OmpR/PhoB-type domain from Massilia: nanobody mutants and predicted effects

The target is an OmpR/PhoB-type domain-containing protein from Massilia.

Target sequence: MMGTMTRDERAGYTLSFADFDIEPRLRRLSRGGAVVRIGARAFDILWLLAEAPGQVLEHRYLLERAWAGRVVGEANLRVQIAALRRALDVEGVERYILNVPGRGYLLTAAVVRR

Starting nanobody, with residues numbered sequentially along the chain: QVQLVESGGGSVQAGGSLRLSCAASGYTNPILYSAWFRQAPGKGDERVAVIISSNGATNYADSVKGRFTISQDNAKNTVYLQMNSLKPEDTALYYCASGEEIGPGDLRLNWGQGTQVTVSS

Structures and outcomes alike are computed here: a prediction model judged every change, and no binding was measured.

The first mutant combined N59L in CDR2 with L107I in CDR3, and the pair is predicted to be strongly advantageous over the starting design. Asn59 had touched the target's Pro53 and used its side chain to hydrogen-bond the backbone of target Val111. Leu59 gave up that bond and rested on target Pro53 and Ala110, where a nonpolar side chain probably suits the surface better. Ile107 kept the backbone pairing with target Asn99 and the contact with target Leu98, but exchanged target Leu106 for Val100. Nearby, the binder's Ile102 gained contact with target Pro101. The two changes were not separated, and both were carried forward.

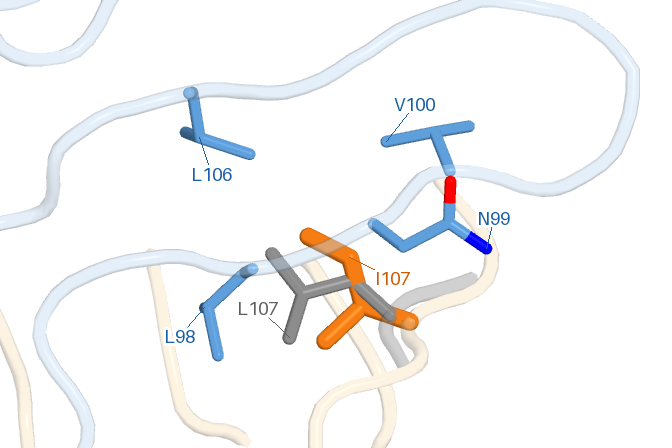
L107I in close-up, with the old side chain gray, the new one orange and target residues Leu98, Asn99, Val100 and Leu106 blue. Only one of the repeated predictions is pictured each time, with dashes for its possible hydrogen bonds; a bond that most other predictions lack is treated as absent in the text.

The next mutant put L59I and I107T into the current lead. Predicted affinity falls sharply, and neither change was kept. In the lead, Leu59 covered target Pro53 and Ala110, while Ile107 sat against target Leu98 and Val100. The model could not place the mutant reliably, so its new contacts cannot be read. One likely factor is that threonine is more polar than isoleucine and so less at home beside target Leu98 and Val100, though L59I may share the blame.

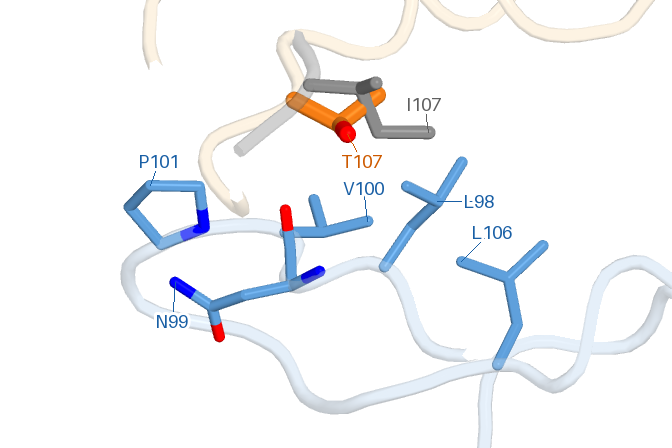
I107T laid onto the earlier design's pose, with target residues Leu98, Asn99, Val100, Pro101 and Leu106.

S54L in CDR2 and G105F in CDR3 came next, and together they are predicted to be advantageous. Ser54 had made only marginal contact with target Glu94, whereas Leu54 reached target Arg95. Gly105 had bonded through its backbone to target Arg85 and Asn99. Phe105 kept the Asn99 pairing and laid its side chain against target Arg85 and Arg95. Aromatic rings often sit well against positively charged arginines, which may be part of the gain. The binder's Pro104 also formed a backbone hydrogen bond to target Arg95. Both changes joined the current lead.

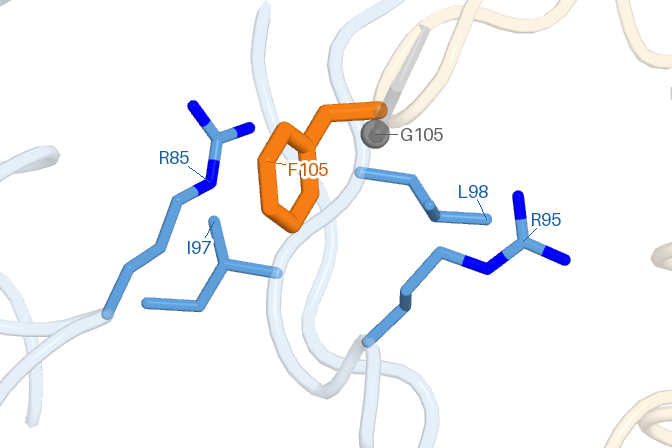
G105F in close-up, with target residues Arg85, Arg95, Ile97 and Leu98.

A triple mutant followed, with L59F in CDR2 and I102L and P104V in CDR3. Predicted affinity rises again, and all three changes were carried forward. Leu59 had met target Pro53, Ala109 and Ala110; Phe59 kept these and added Gly54. Its larger nonpolar surface plausibly helps. Leu102 had only slight contact with target Pro101, which Ile102 had covered, and Val104 preserved the backbone bond to target Arg95. The binder's Tyr33 lost its contacts with target Gly54, including a side-chain hydrogen bond to that residue's backbone. How much each change contributed is unknown.

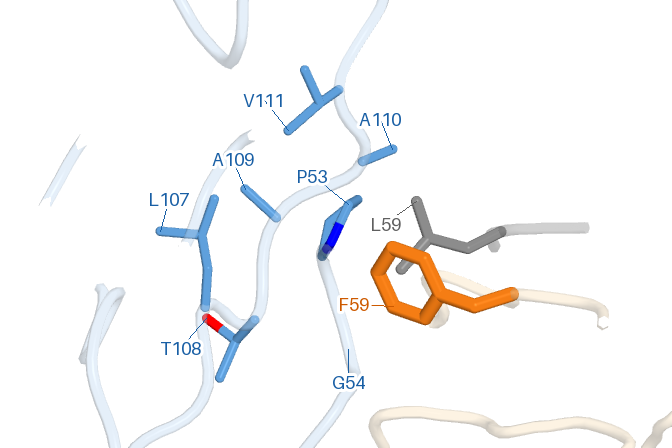
L59F in close-up, with target residues Pro53, Gly54, Leu107, Thr108, Ala109, Ala110 and Val111.

I52V in CDR2 and I107N in CDR3 are together predicted to be severely damaging, and the current lead stayed as it was. Ile52 had rested on target Thr108, and Ile107 on target Leu98 and Val100 while its backbone paired with target Asn99. No dependable placement emerged for the mutant. Asparagine's polar side chain is probably a poor match for target Leu98 and Val100, but the loss cannot be pinned on it alone.

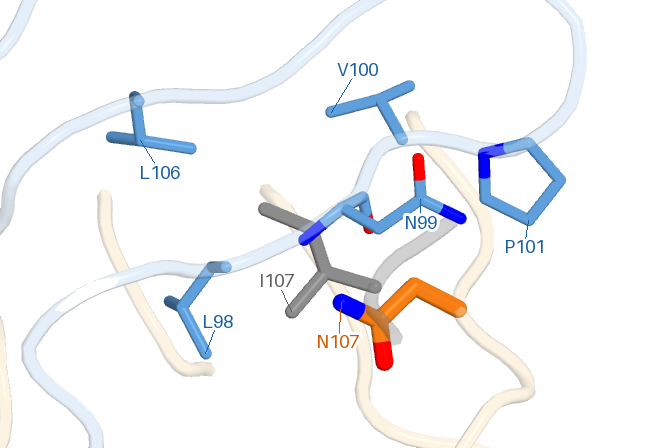
I107N laid onto the earlier design's pose, with target residues Leu98, Asn99, Val100, Pro101 and Leu106.

With F59L and F105M, the mutant is predicted to be damaging, and it was set aside. Leu59 kept target Pro53 and Ala110 but lost Gly54 and Ala109. Met105 held every contact listed for Phe105: target Arg85, Arg95 and the backbone pairing with Asn99. Tyr33 regained target Gly54, and the binder's Arg47 bonded to the backbone of target Pro53, yet these gains did not make up the difference. Both changes removed an aromatic ring, which may explain the drop.

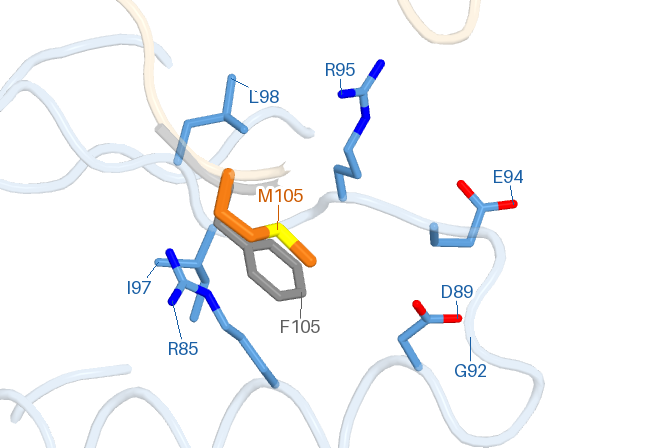
F105M in close-up, with target residues Arg85, Asp89, Gly92, Glu94, Arg95, Ile97 and Leu98.

Y33G in CDR1, paired with F105I, brought a steep fall in predicted affinity, so the current lead was unchanged. Tyr33 had contacted target Leu106, and Phe105 had covered target Arg85 and Arg95. The mutant had no trustworthy modelled position. Glycine has no side chain with which to replace the tyrosine's contact, a likely contributor, although F105I was changed at the same time.

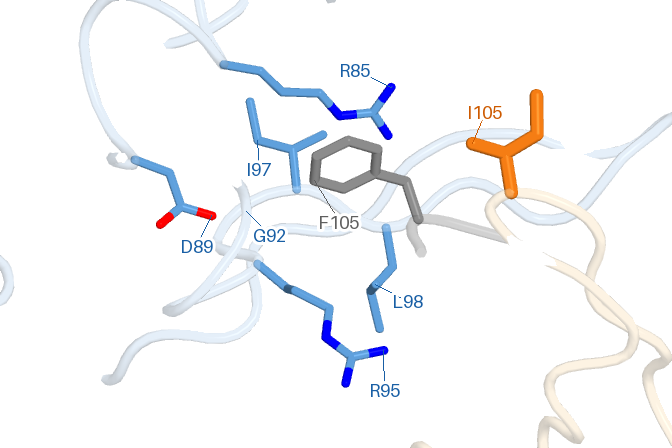
F105I laid onto the earlier design's pose, with target residues Arg85, Asp89, Gly92, Arg95, Ile97 and Leu98.

The mutant with F59N, V104P and D106S is predicted to be severely damaging and was not adopted. It altered three contact points: Phe59 on target Pro53, Gly54, Ala109 and Ala110; the Val104 backbone bond to target Arg95; and Asp106, which hydrogen-bonded target Asn99 and touched Pro101. The replacements could not be placed with any certainty. Asparagine is smaller and more polar than phenylalanine, so it probably covers the proline and alanines less well, but three changes at once hide their separate effects.

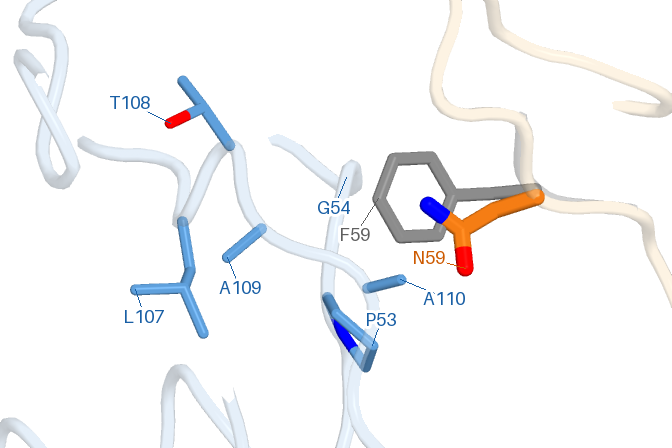
F59N laid onto the earlier design's pose, with target residues Pro53, Gly54, Leu107, Thr108, Ala109 and Ala110.

F105M and D106S made up another mutant, also predicted to be strongly damaging; the current lead was retained. Here the whole binder moved. Met105 left target Arg85, Arg95 and Asn99 for Leu57, Glu58 and Tyr61, while Ser106 had only a weak contact with target Gln55 in place of Asp106's bond to Asn99. Phe59 lost target Ala109 and Ala110, and Val104 lost its bond to Arg95. Serine is smaller than aspartate and uncharged, which may have weakened the original anchoring, but F105M could equally be involved.

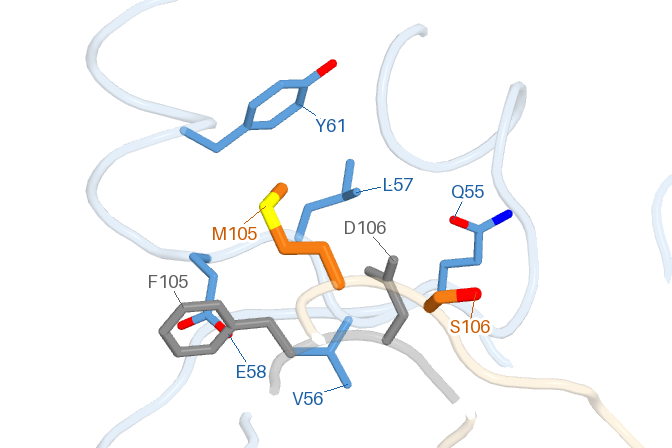
F105M and D106S, with the old binder laid onto the new pose and target residues Gln55, Val56, Leu57, Glu58 and Tyr61.

L54H and F59L, both in CDR2, are predicted to be damaging as a pair and were dropped. Leu54 had rested on target Arg95, whereas His54 was only loosely near Glu94. Leu59 again covered target Pro53 and Ala110 without Gly54 or Ala109. Tyr33 regained target Gly54 and Arg47 bonded to the backbone of target Pro53, as in the earlier F59L mutant. The smaller nonpolar surface at position 59 is a reasonable part of the explanation, with the share due to L54H unknown.

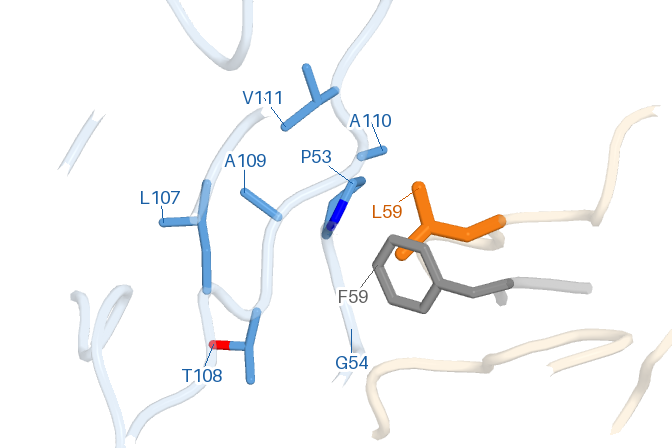
F59L in close-up, with target residues Pro53, Gly54, Leu107, Thr108, Ala109, Ala110 and Val111.

V104P, F105G and I107L were combined next. Predicted affinity falls a long way, and none was kept. Pro104 lost the backbone bond to target Arg95. Gly105 bonded through its backbone to target Arg85 and kept the Asn99 pairing, but had no side chain to cover the two arginines, a probable weakness. Leu107 reproduced Ile107's contacts. Elsewhere, Phe59 gained target Thr108 and Asp106 lost Pro101.

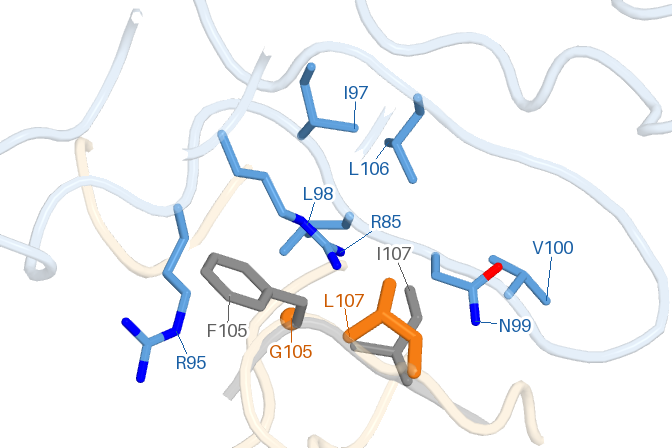
F105G and I107L in close-up, with target residues Arg85, Arg95, Ile97, Leu98, Asn99, Val100 and Leu106.

L102F with F105L is predicted to be damaging, so the current lead stood. Phe102 gained firmer contact with target Pro101, and Leu105 retained target Arg85, Arg95 and the Asn99 backbone pairing. The listed contacts therefore do not account for the drop; the missing aromatic ring at position 105 is one possible reason.

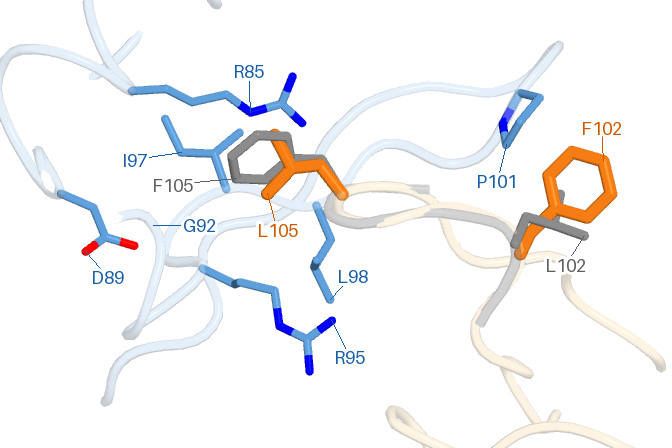
F105L and L102F in close-up, with target residues Arg85, Asp89, Gly92, Arg95, Ile97, Leu98 and Pro101.

V50I in CDR2 and V104P in CDR3 are jointly predicted to be severely damaging, and neither was carried forward. Val50 had made slight contact with target Gly54, and Val104 had bonded through its backbone to target Arg95. The mutant lacked a credible modelled pose. These modest contacts do not explain so large a loss, particularly as an earlier lead carried Pro104 and made the same bond.

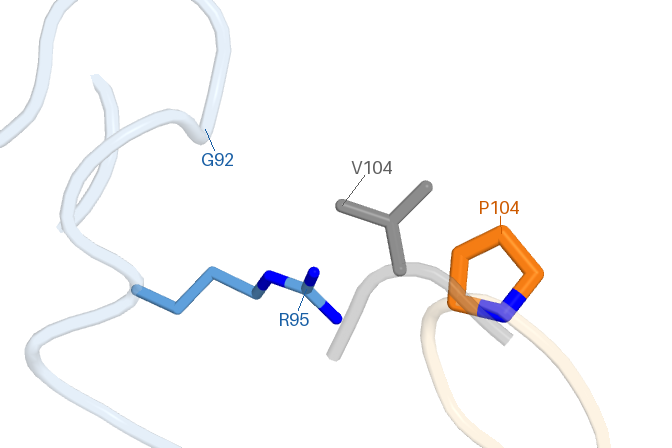
V104P laid onto the earlier design's pose, with target residues Gly92 and Arg95.

F105Y and D106N are predicted to be tolerated: predicted affinity is essentially unchanged, and the current lead was kept. Tyr105 maintained contact with target Arg85 and Arg95 and the backbone pairing with Asn99, then added a hydrogen bond to target Asp89. Asn106 kept both the bond to target Asn99 and the contact with Pro101. Tyrosine retains the aromatic ring and asparagine is close to aspartate in size, which fits the small effect.

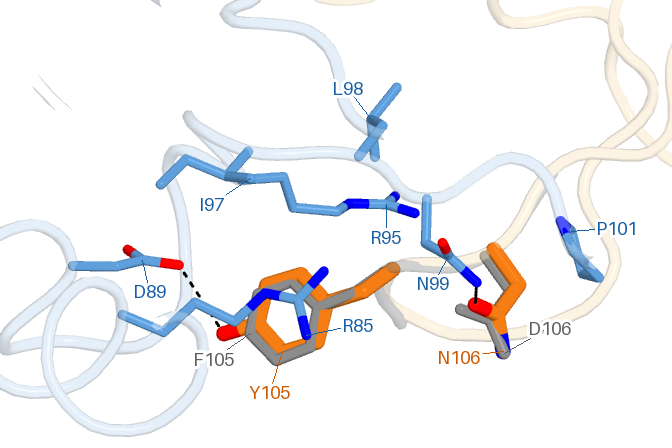
F105Y and D106N in close-up, with target residues Arg85, Asp89, Arg95, Ile97, Leu98, Asn99 and Pro101.

L32E in CDR1 and G103Q in CDR3 are together predicted to be strongly damaging and were rejected. Leu32 and Gly103 had each made slight contact with target Arg95. Glu32 formed a salt bridge with that arginine, while Gln103 found no lasting partner on the target. The new charge pairing looks favorable on its own, so the contacts do not explain the result.

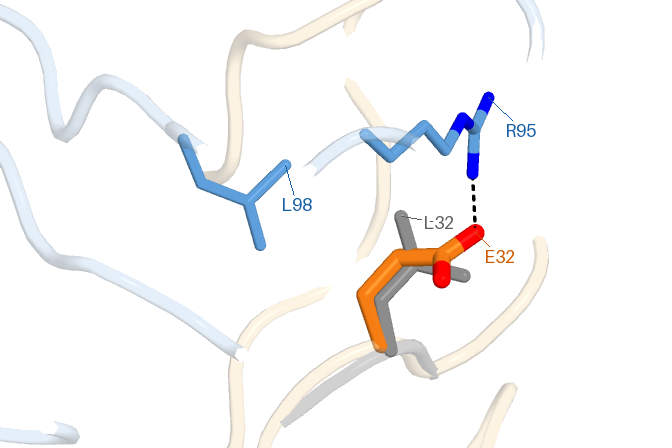
L32E in close-up, with target residues Arg95 and Leu98.

F59N, F105G and I107L formed a further triple mutant. It is predicted to be severely damaging, leaving the current lead in place. Asn59 touched target Pro53 and Ala110 and hydrogen-bonded the backbones of Ala109 and Val111. Gly105 bonded to target Arg85 and Asn99 through its backbone, and Leu107 added target Leu106. Tyr33 and Arg47 also gained bonds to the backbones of target Gly54 and Pro53. Against this, Leu54 and Val104 lost target Arg95, and Asn55 lost its bond to the backbone of Thr108. The extra polar bonds probably did not repay the loss of two aromatic side chains.

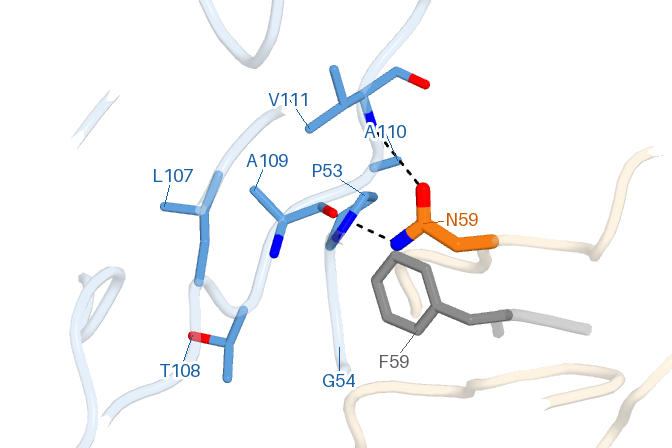
F59N in close-up, with target residues Pro53, Gly54, Leu107, Thr108, Ala109, Ala110 and Val111.

F59N, F105G and D106R are predicted to be severely damaging as a set, and the current lead did not change. The mutant removed both phenylalanines and replaced Asp106, which had bonded target Asn99 and touched Pro101. Its placement was too uncertain to read. Arginine reverses aspartate's charge in a region that already holds target Arg85 and Arg95, so repulsion may contribute, alongside the other two changes.

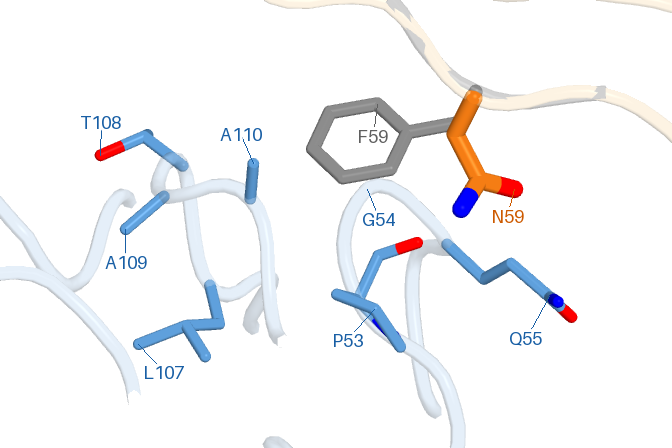
F59N laid onto the earlier design's pose, with target residues Pro53, Gly54, Gln55, Leu107, Thr108, Ala109 and Ala110.

The overall best is therefore the lead set by L59F, I102L and P104V. Relative to the start it carries S54L, N59F, I102L, P104V, G105F and L107I, and its predicted affinity is far higher.

Best design: QVQLVESGGGSVQAGGSLRLSCAASGYTNPILYSAWFRQAPGKGDERVAVIISLNGATFYADSVKGRFTISQDNAKNTVYLQMNSLKPEDTALYYCASGEELGVFDIRLNWGQGTQVTVSS

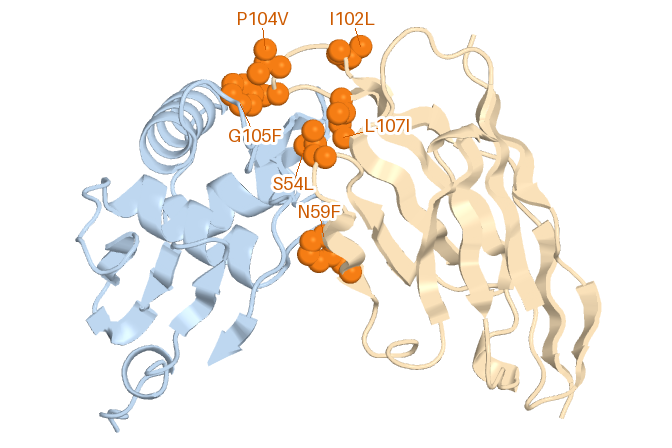
The whole final complex, with the target pale blue, the binder pale orange and the side chains that differ from the start shown as orange spheres.

What the predictions favor on this target is a nonpolar and aromatic surface, held in place by a few polar contacts. Position 59 wants a large nonpolar side chain over target Pro53, Gly54, Ala109 and Ala110; phenylalanine served best, and mutants returning to leucine or asparagine fell. Position 105 wants an aromatic ring against target Arg85 and Arg95: phenylalanine or tyrosine. Every mutant with methionine, leucine, isoleucine or glycine there lost ground. Position 107 favors isoleucine beside target Leu98 and Val100, with threonine and asparagine best avoided; leucine is less clear. Leucine at 54 suits target Arg95, and aspartate or asparagine at 106 keeps the bond to target Asn99, whereas serine and arginine appeared only in failing mutants. Tyr33 on target Leu106, Ile52 on Thr108 and Glu101, which forms a salt bridge with Arg95, are worth keeping, though Glu101 was never varied. Valine at 104 is the safer choice, but the case against proline is unsettled. A new polar contact did not guarantee a gain, as L32E showed. Every mutant joined at least two changes, so these preferences are leads to test singly.